The starting design was an 88-residue helical minibinder set against a polyketide cyclase from Branchiibius.

Target sequence: MVTTERTFRVNVPVERARAYLRDFANAIDWDPGTVSCVQQDDGPIAQGTKWDNVSEVFGRKTDLTYELTRDDPQRIIFKGTNKTATSIDDITLTEIGDGALDLRYRSEVTFNGIAKVASPFLKVAFTKIAAEMERDMPGIIEQKA

Starting binder sequence: QNEHEDEVEELIWIIEIMIYALRELREEEREAEDRRGDEEEREELREMRREMMRNMREFMRAVEKEIKNFSPEEREIVLSELRKLLAQ

The predicted pose of the binder on its target:
């Protein structure tokens, strides 16, 4: 299992950030690895909503099915799966006053097969992606939420 | 002929990530060498390198086993990429 975790300040109210982030189709805006992310049904977003996701990491495209598995006012969890990997994106939104929040983004990726043996190397690569998200997500959320 | 195309692509992808990670570690080691008085950081980087070398050896053994049933062309693609990794 490869894990990364970043906590950073975002200057929008929790309710607005949550509304934007719980729609995983918006990951195309803030996740550098997301190529496309399309809701499977036409219904309102709720716990159990699923997206067809295409991700590209270090030049390789993979398809995942993501599910909104937790949809609380201050905690949102997405679980992405395919044959080779499981991805957990665990977001906590903590109000700090004056229209601002602390966002904790925890990523857990579990690989099947031979990729497990390369975990220390994958950790380095995913840590770079997490740093990029930490740098860029605040401005993106502030603009689009 | 390319019955293992997906497996070959995955192996190449992992090897390229390993190459990237080793280059990043080398850069961090160079930067830590430039900073005075932080021997604890330098020792942590040396331990990280030792762990990565152990995992690289385990990965190479797993790859050799995985590609035994690949075509000669598929095996050579993977082995060529492994040689690039070893040159790091």
């Amino acid at each position: 299992m490869v894990t990364t975790e970043r906590t950073f300040r975002v200057n929008v109210p929790v309710e607005r950030a949550r509304a934007y982030l719980r729609d995983f189709a918006n990951a195309i805006d803030w996740d550098p690895g997301t190529v496309s992310c399309v809701q499977q049904d036409d219904g309102p977003i709720a716990q159990g909503t699923k997206w067809d996701n295409v991700s590209e990491v270090f030049g390789r495209k993979t398809d995942l099915t993501y599910e909104l598995t937790r949809d609380d006012p201050q905690r949102i969890i997405f679980k992405g799966t395919n044959k080779t990997a499981t991805s957990i994106d665990d977001i906590t939104l903590t109000e700090i006053g004056d229209g601002a929040l602390d966002l904790r983004y925890r990523s857990e990726v579990t690989f099947n097969g031979i990729a497990k043996v390369a975990s220390p190397f994958l950790k380095v690569a995913f840590t770079k992606i997490a740093a990029e998200m930490e740098r860029d997500m605040p401005g993106i959320i502030e603009q689009k939420a | 002929q390319n019955e293992h195309e997906d497996e070959v692509e995955e192996l190449i992808w992992i090897i390229e990530i390993m190459i990237y990670a080793l280059r990043e570690l080398r850069e961090e080691e160079r930067e830590a060498e430039d900073r005075r008085g932080d021997e604890e950081e330098r020792e942590e980087l040396r331990e990280m390198r030792r762990e990565m070398m152990r995992n690289m050896r385990e990965f190479m053994r797993a790859v050799e086993k995985e590609i035994k049933n690949f075509s000669p062309e598929e095996r050579e693609i993977v082995l060529s990429e492994l040689r690039k990794l070893l040159a790091q």

All structures and binding effects described here were computed, and only experiment could confirm them.

The binder's first two helices covered a largely hydrophobic helical stretch of the target, from Ile114 to Lys128. On helix 1, Trp13 and Tyr20 also reached the neighbouring target residue Phe58, while Ile17, Met18, Ala21 and Leu22 lay around the target's Phe121 and Leu122. Helix 2 contributed Met52, Asn55, Phe59, Ala62 and Val63. Each variant was made from, and compared with, the best design so far, termed the incumbent. All mutations were in the binder.

## Variant 1

Trp13→Ala, Tyr20→Gly, Glu24→Ala and Met52→Gln were combined. Trp13 had hydrogen-bonded to the target's Val57 backbone and touched its Phe58, Arg60 and Phe111. Tyr20 had rested on target Phe58 and Lys128, Glu24 had paired with that lysine, and Met52 had met target Phe121. Predicted binding by this variant trailed that of the incumbent. Ala13 retained only Arg60, and the other new residues merely grazed the target. Losing two aromatic rings and a salt bridge together probably left too little contact.

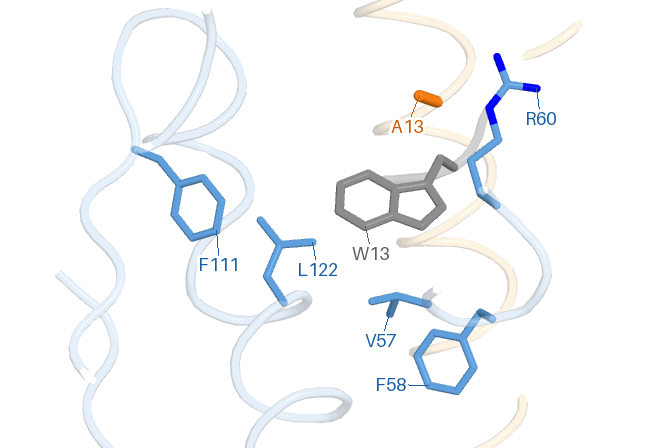
Trp13→Ala beside target Val57, Phe58, Arg60 and Phe111, with the old side chain gray, the new one orange and target residues blue. Dashes in these pictures mark polar contacts in a single prediction; some don't hold up in repeat predictions, and the text doesn't count them.

## Variant 2

Trp13→Ala and Tyr20→Gly removed the same rings, now alongside Glu9→Lys and Leu86→Ala. Glu9 had brushed target Arg60, and Leu86, on helix 3, lay outside the interface. Given these mutations, the binder was predicted to bind far worse. Lys9 made no lasting contact, while Ala13 and Gly20 scarcely reached the target. The missing rings were again a plausible cause, though no mutation was isolated.

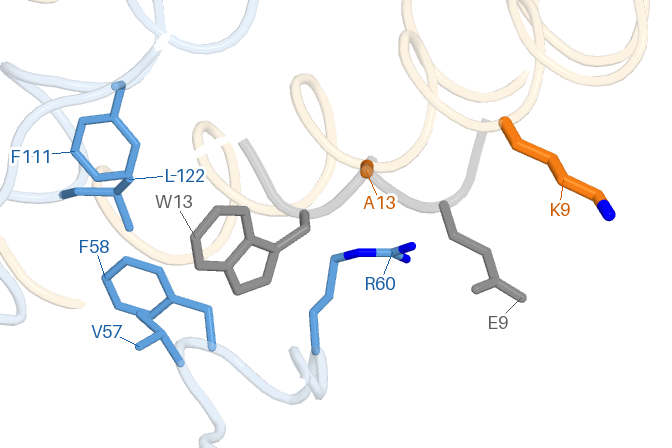
Trp13→Ala and Glu9→Lys near target Val57, Phe58, Arg60 and Phe111.

## Variant 3

This variant carried Glu10→Gln, Ala21→Leu, Met52→Ile and Glu58→Ala. On the target, Glu10 had touched Arg60, Ala21 Phe121 and Val124, Met52 Phe121, and Glu58, faintly, Val117. According to the prediction, it bound far worse than the incumbent. The binder shifted: Gln10 moved to target Ile114, Leu21 met target Phe58 and Ala125, and Trp13 lost its hydrogen bond. Leucine may have been too bulky for the close approach at position 21.

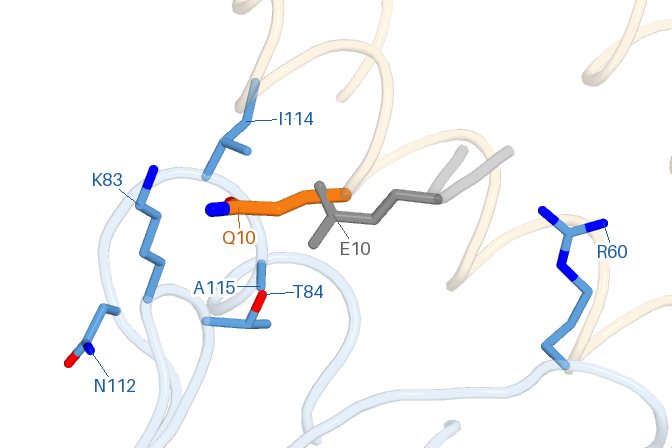
Glu10→Gln near target Arg60, Thr84, Ile114 and Ala115.

## Variant 4

Met60→Leu changed a helix 2 residue that had no persistent target contact. Introducing it gave tighter predicted binding, and the variant became the incumbent. Leu60 also stayed clear of the target, but binder Ile14, Ile17 and Glu51 gained contacts with target Ile114, Phe121 and Pro120, respectively. The effect thus appeared indirect, perhaps because the less flexible leucine settled the binder's helices against one another.

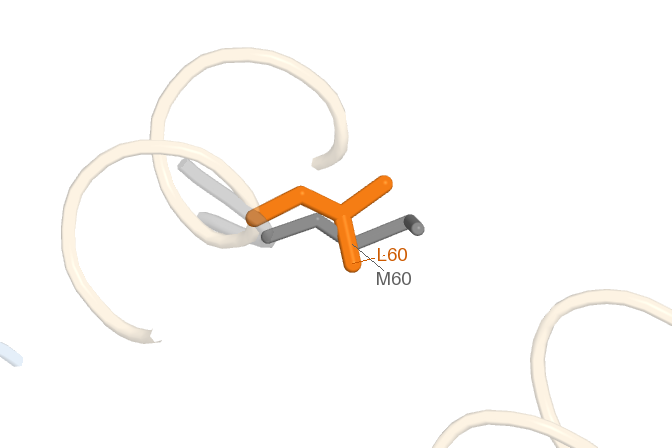
Met60→Leu, with no target residue near enough to be drawn.

## Variant 5

Ala62→Ile enlarged a helix 2 side chain that lay against target Ile114. Predicted binding by this variant resembled that of the incumbent, which was retained. Isoleucine touched the same residue and nothing new, suggesting that there was room here but little more surface to bury.

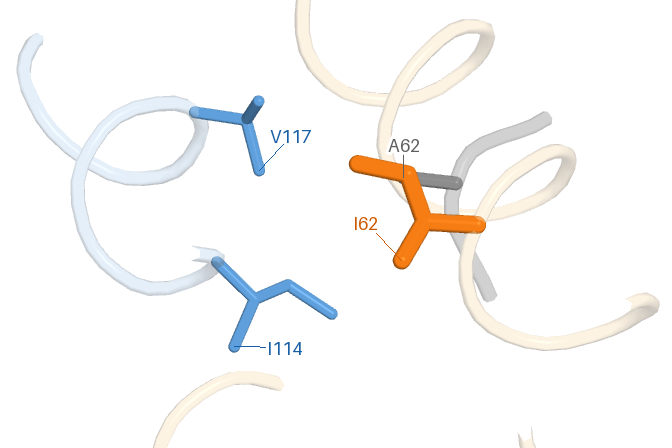
Ala62→Ile beside target Ile114 and Val117.

## Variant 6

Glu10→Lys, Glu51→Pro, Asn55→Ile and Phe59→Met were made together. Glu10 had skirted the target, and Glu51 had touched its Pro120. Asn55 had hydrogen-bonded to the target's Val117 backbone, and Phe59 had covered target Ile114 and Val117. With these mutations, the binder was expected to bind far worse. No reliable binding arrangement emerged, so new contacts could not be assigned. Proline, which cannot donate a backbone hydrogen bond, may have disrupted helix 2.

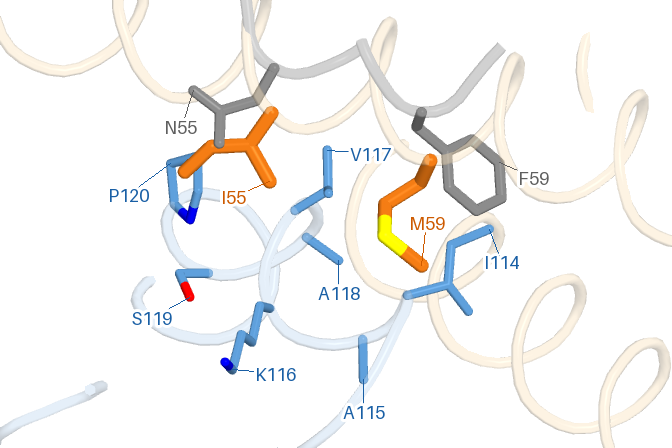
Asn55→Ile and Phe59→Met, overlaid on the earlier design's pose, near target Ile114, Val117 and Pro120.

## Variant 7

Leu11→Gly and Met18→Gln altered residues touching target Ile114 and Phe121, respectively, while Asn55→His and Phe59→Leu altered two that flanked target Val117. The prediction had this variant binding far worse than the incumbent. Its position on the target could not be modelled with confidence. Three hydrophobic side chains had been removed, shrunk or made polar, which would suit this nonpolar surface poorly.

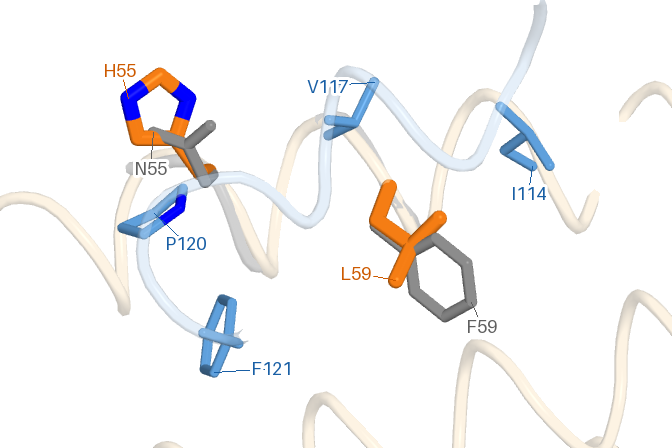
Asn55→His and Phe59→Leu, superimposed on the earlier design's pose, near target Ile114, Val117, Pro120 and Phe121.

## Variant 8

Tyr20→Gly and Ala21→Gly on helix 1 were joined by Met48→Leu and Met52→Gln on helix 2. On the target, Tyr20 had touched Phe58 and Ala125, Ala21 Phe121 and Val124, Met48 only the edge of Val124, and Met52 Pro120 and Phe121. Introducing the set tightened predicted binding, and it was carried forward.

Gln52 hydrogen-bonded to the target's Pro120 backbone, and Leu48 settled against target Pro120 and Lys123. Trp13 traded its hydrogen bond to target Val57 for one to target Thr62, gaining contact with target Thr84 and Ala118. The glycines made little contact but may have let helix 1 reseat. Tyr20→Gly and Met52→Gln had both appeared in variant 1, so their value probably depended on context, including the presence of Trp13.

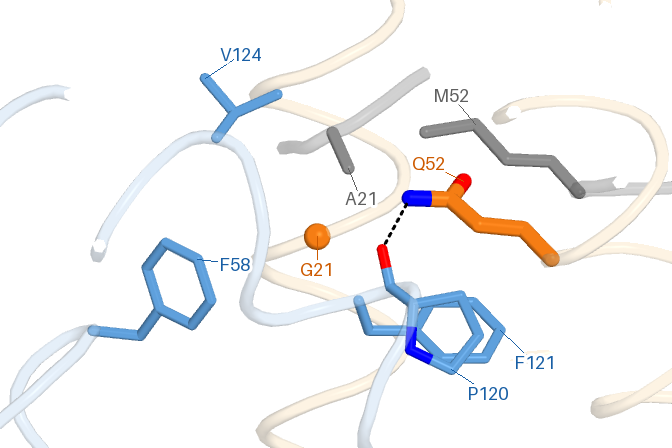
Met52→Gln and Ala21→Gly near target Phe58, Pro120, Phe121 and Val124.

## Variant 9

Gln52→His replaced the amide bonded to the target's Pro120 backbone. Computed binding by this variant fell far behind that of the incumbent. Histidine still touched target Pro120 and Phe121, but the hydrogen bond was gone, as was binder Glu24's bond to the target's Ala125 backbone. The rigid ring probably could not place a donor where glutamine had.

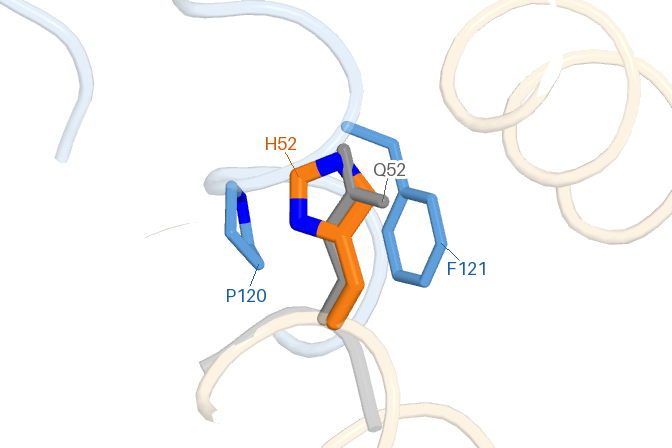
Gln52→His beside target Pro120 and Phe121.

## Variant 10

Glu10→Leu changed a residue lying loosely against target Thr84, Ile114 and Ala115. Given this mutation, the binder was predicted to bind far worse. Leucine made firmer contact with Thr84 and Ala115, but Trp13 lost its hydrogen bond to target Thr62, and Ile14 left target Ile114. The added packing may have nudged helix 1 away from more valuable contacts.

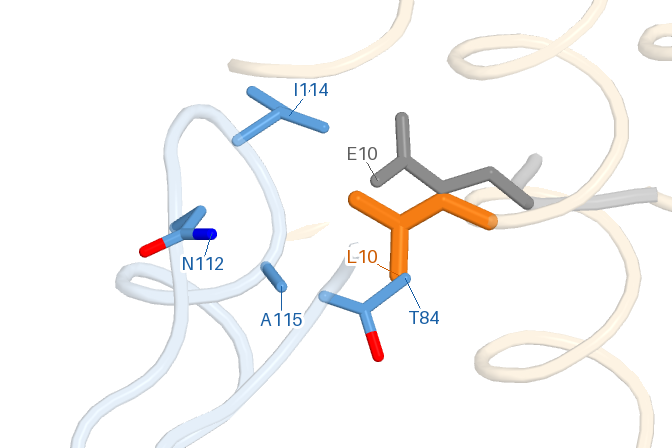
Glu10→Leu near target Thr84, Ile114 and Ala115.

## Variant 11

Ile17→Val, Glu28→Gln, Gln52→Glu and Ala62→Leu were combined. Ile17 had spanned target Phe58 and Leu122, Glu28 had paired with target Lys128, Gln52 had bonded to target Pro120, and Ala62 had touched target Ile114. According to the prediction, the variant bound far worse than the incumbent. Val17 no longer reached Phe58, Gln28 could form no salt bridge, and Glu52, normally unable to donate to a carbonyl, lost the hydrogen bond. Any of these could have contributed.

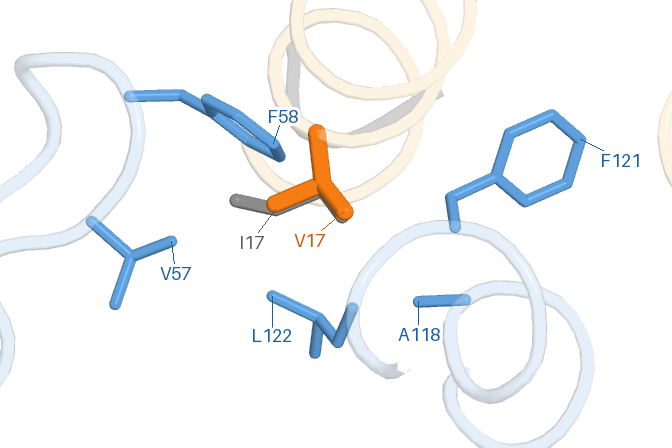
Ile17→Val near target Phe58, Phe121 and Leu122.

## Variant 12

Asp6→Asn neutralized a residue that formed a salt bridge with target Lys83. Introducing it left predicted binding steady, and the incumbent stood. Asparagine only brushed the lysine, suggesting that this peripheral ion pair was worth little.

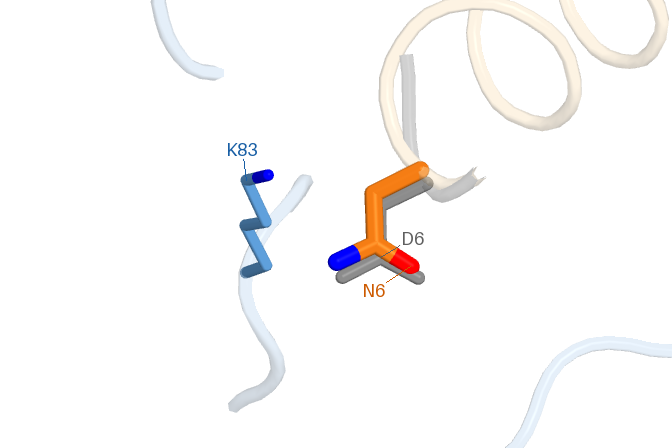
Asp6→Asn beside target Lys83.

## Variant 13

Asn55→Val replaced a residue that touched target Val117 and Pro120 and hydrogen-bonded to the Val117 backbone. Modelled binding by this variant was comparable to that of the incumbent, so Asn55 was kept. Valine preserved both packing contacts and added target Phe121, which may have offset the missing bond and a few contacts lost elsewhere.

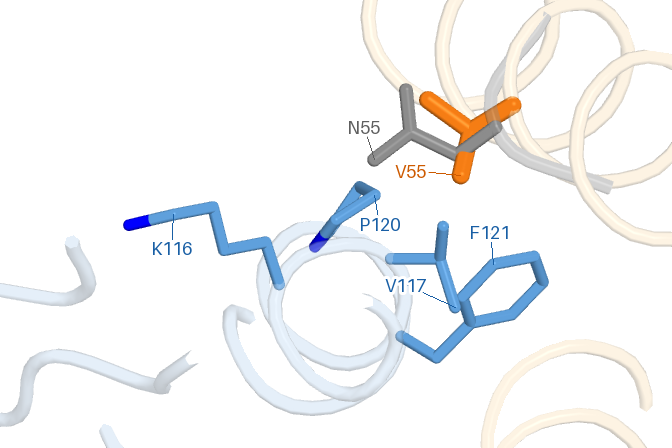
Asn55→Val near target Val117, Pro120 and Phe121.

## Variant 14

This variant carried Met18→Tyr, Gln52→His, Glu58→Asp and Phe59→Tyr. Met18, Glu58 and Phe59 had surrounded target Val117, and Gln52 had bonded to target Pro120. With these mutations, the binder was expected to bind far worse, and no dependable placement was found. His52 alone had been costly in variant 9, and the tyrosines may also have crowded the nonpolar patch.

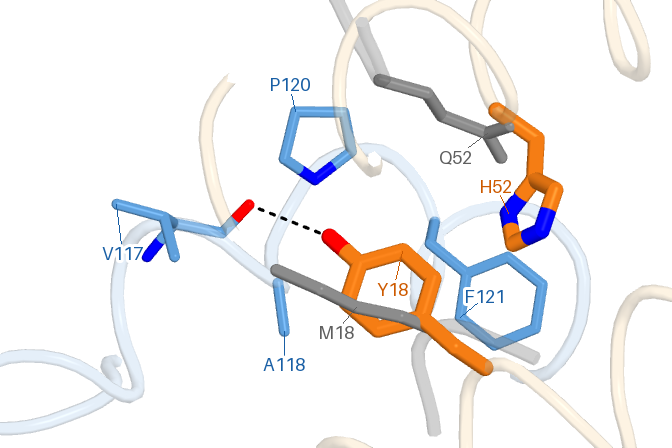
Met18→Tyr and Gln52→His near target Val117, Ala118, Pro120 and Phe121.

## Variant 15

Asp6→Glu, Glu10→Lys, Glu24→Arg and Gln52→Tyr were made together. Asp6 and Glu24 had paired with target Lys83 and Lys128, Glu10 had grazed target Thr84, and Gln52 and Glu24 had bonded to the target's backbone. The prediction had this variant binding worse than the incumbent. Glu6 kept the salt bridge and Tyr52 the hydrogen bond, but Arg24 lost both polar interactions, and Leu48 lost its hold on target Pro120 and Lys123. Positive charge beside Lys128 was a plausible liability.

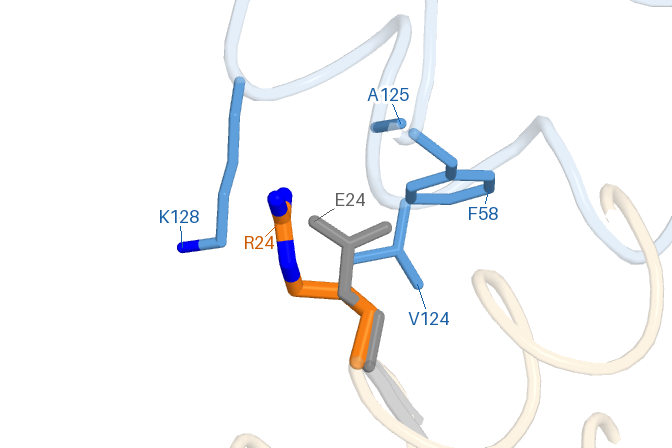
Glu24→Arg near target Phe58, Val124, Ala125 and Lys128.

## Variant 16

Gln52→Phe, Met56→Gly, Glu58→Asp and Phe59→Met all fell on helix 2. Gln52 had bonded to target Pro120, Met56 had brushed target Phe121, and Glu58 and Phe59 had touched target Val117. Introducing them made predicted binding far looser. Phe52 reached target Val124 but offered no hydrogen bond, Asp58 largely withdrew, and Leu22 lost target Phe121. Glycine may additionally have weakened the helix.

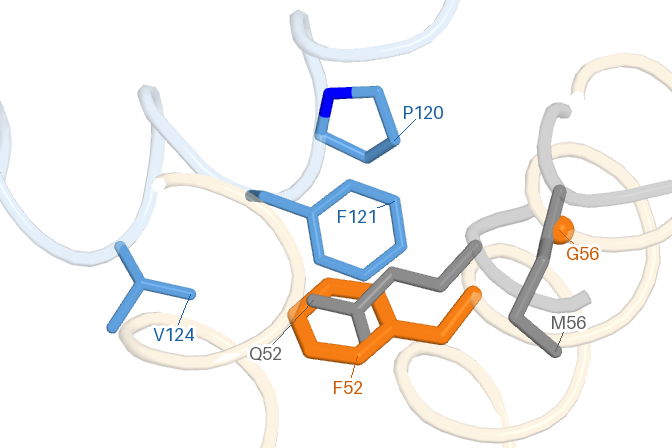
Gln52→Phe and Met56→Gly near target Pro120, Phe121 and Val124.

## Variant 17

Glu24→Asp shortened a side chain that touched target Phe58 and Val124, bonded to the target's Ala125 backbone and paired with its Lys128. Predicted binding by this variant resembled that of the incumbent, which remained in place. Aspartate kept the Phe58 and Val124 contacts but neither polar interaction. Those were apparently dispensable, perhaps because binder Glu28 also lay beside Lys128.

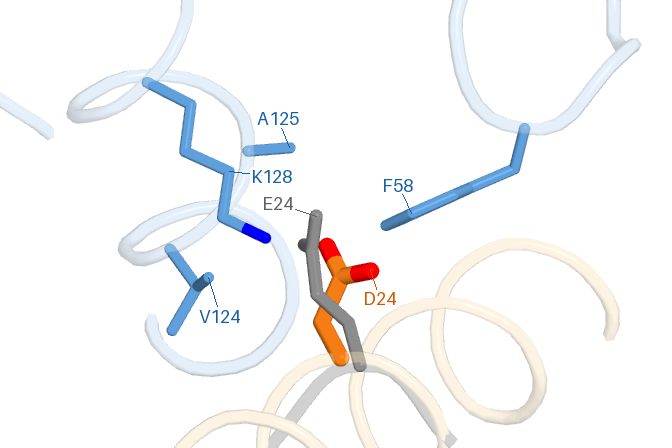
Glu24→Asp near target Phe58, Val124, Ala125 and Lys128.

## Variant 18

Gly20→Glu, Glu28→Ile, Gln52→Arg and Met56→Thr were combined. Gly20 and Met56 had grazed target Phe58 and Phe121, respectively, Glu28 had paired with target Lys128, and Gln52 had bonded to target Pro120. Given these mutations, the binder was predicted to bind far worse. Glu20 pressed on Phe58, Ile28 and Arg52 lost touch with the target, and Trp13 lost its bond to target Thr62. Both helices thus appeared less well anchored.

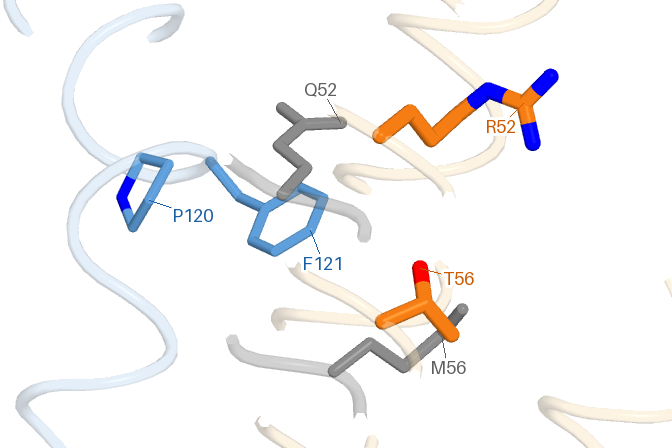
Gln52→Arg and Met56→Thr near target Pro120 and Phe121.

## Variant 19

Glu51→Lys reversed the charge of a residue resting on target Pro120. According to the prediction, the variant bound no differently from the incumbent, and it was not adopted. Lysine made only glancing contact with the proline, suggesting that neither this contact nor the charge mattered much.

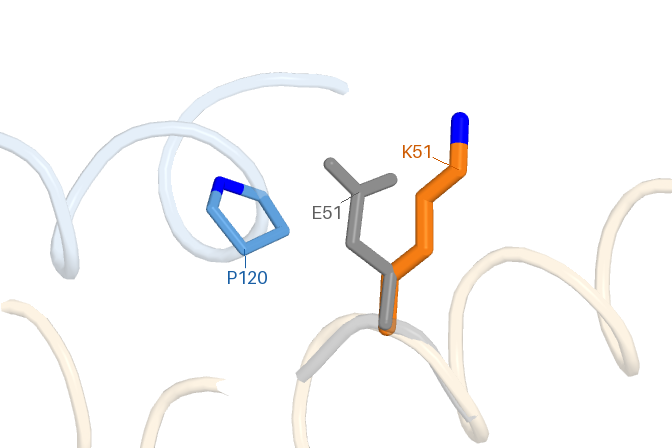
Glu51→Lys beside target Pro120.

## The final design and the target's preferences

The best design overall was variant 8, which carried Tyr20→Gly, Ala21→Gly, Met48→Leu, Met52→Gln and the earlier Met60→Leu. It was predicted to bind far better than the starting design, with a confidently modelled interface.

Final binder sequence: QNEHEDEVEELIWIIEIMIGGLRELREEEREAEDRRGDEEEREELRELRREQMRNMREFLRAVEKEIKNFSPEEREIVLSELRKLLAQ

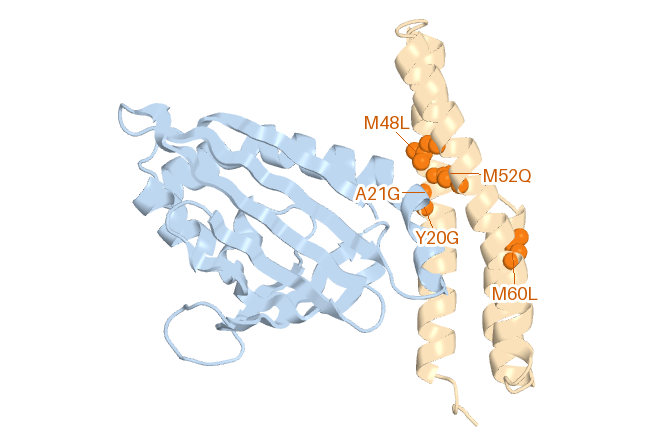
The final complex, with the target pale blue, the binder pale orange and side chains that differ from the start as orange spheres.

The predictions favored hydrophobic cover for the target's Ile114, Val117, Phe121 and Leu122, supplied by binder Ile14, Ile17, Met18, Leu22 and Phe59. Beside this patch, they favored Trp13, bonded to target Thr62, and Gln52, bonded to the target's Pro120 backbone. Small residues at 20 and 21, leucine at 48 and an acid at 28 facing target Lys128 accompanied the best result, although none was tested alone. Leucine at 60 helped without touching the target. Binder positions 6, 24, 51, 55 and 62 each tolerated a substitution, so not every salt bridge or hydrogen bond appeared necessary.

The clearest things to avoid were histidine at 52 and leucine at 10, each strongly disfavored on its own. Combined mutations also argued, less directly, against removing Trp13, enlarging residue 21, putting positive charge at 24, and placing proline or glycine in the contacting stretch of helix 2.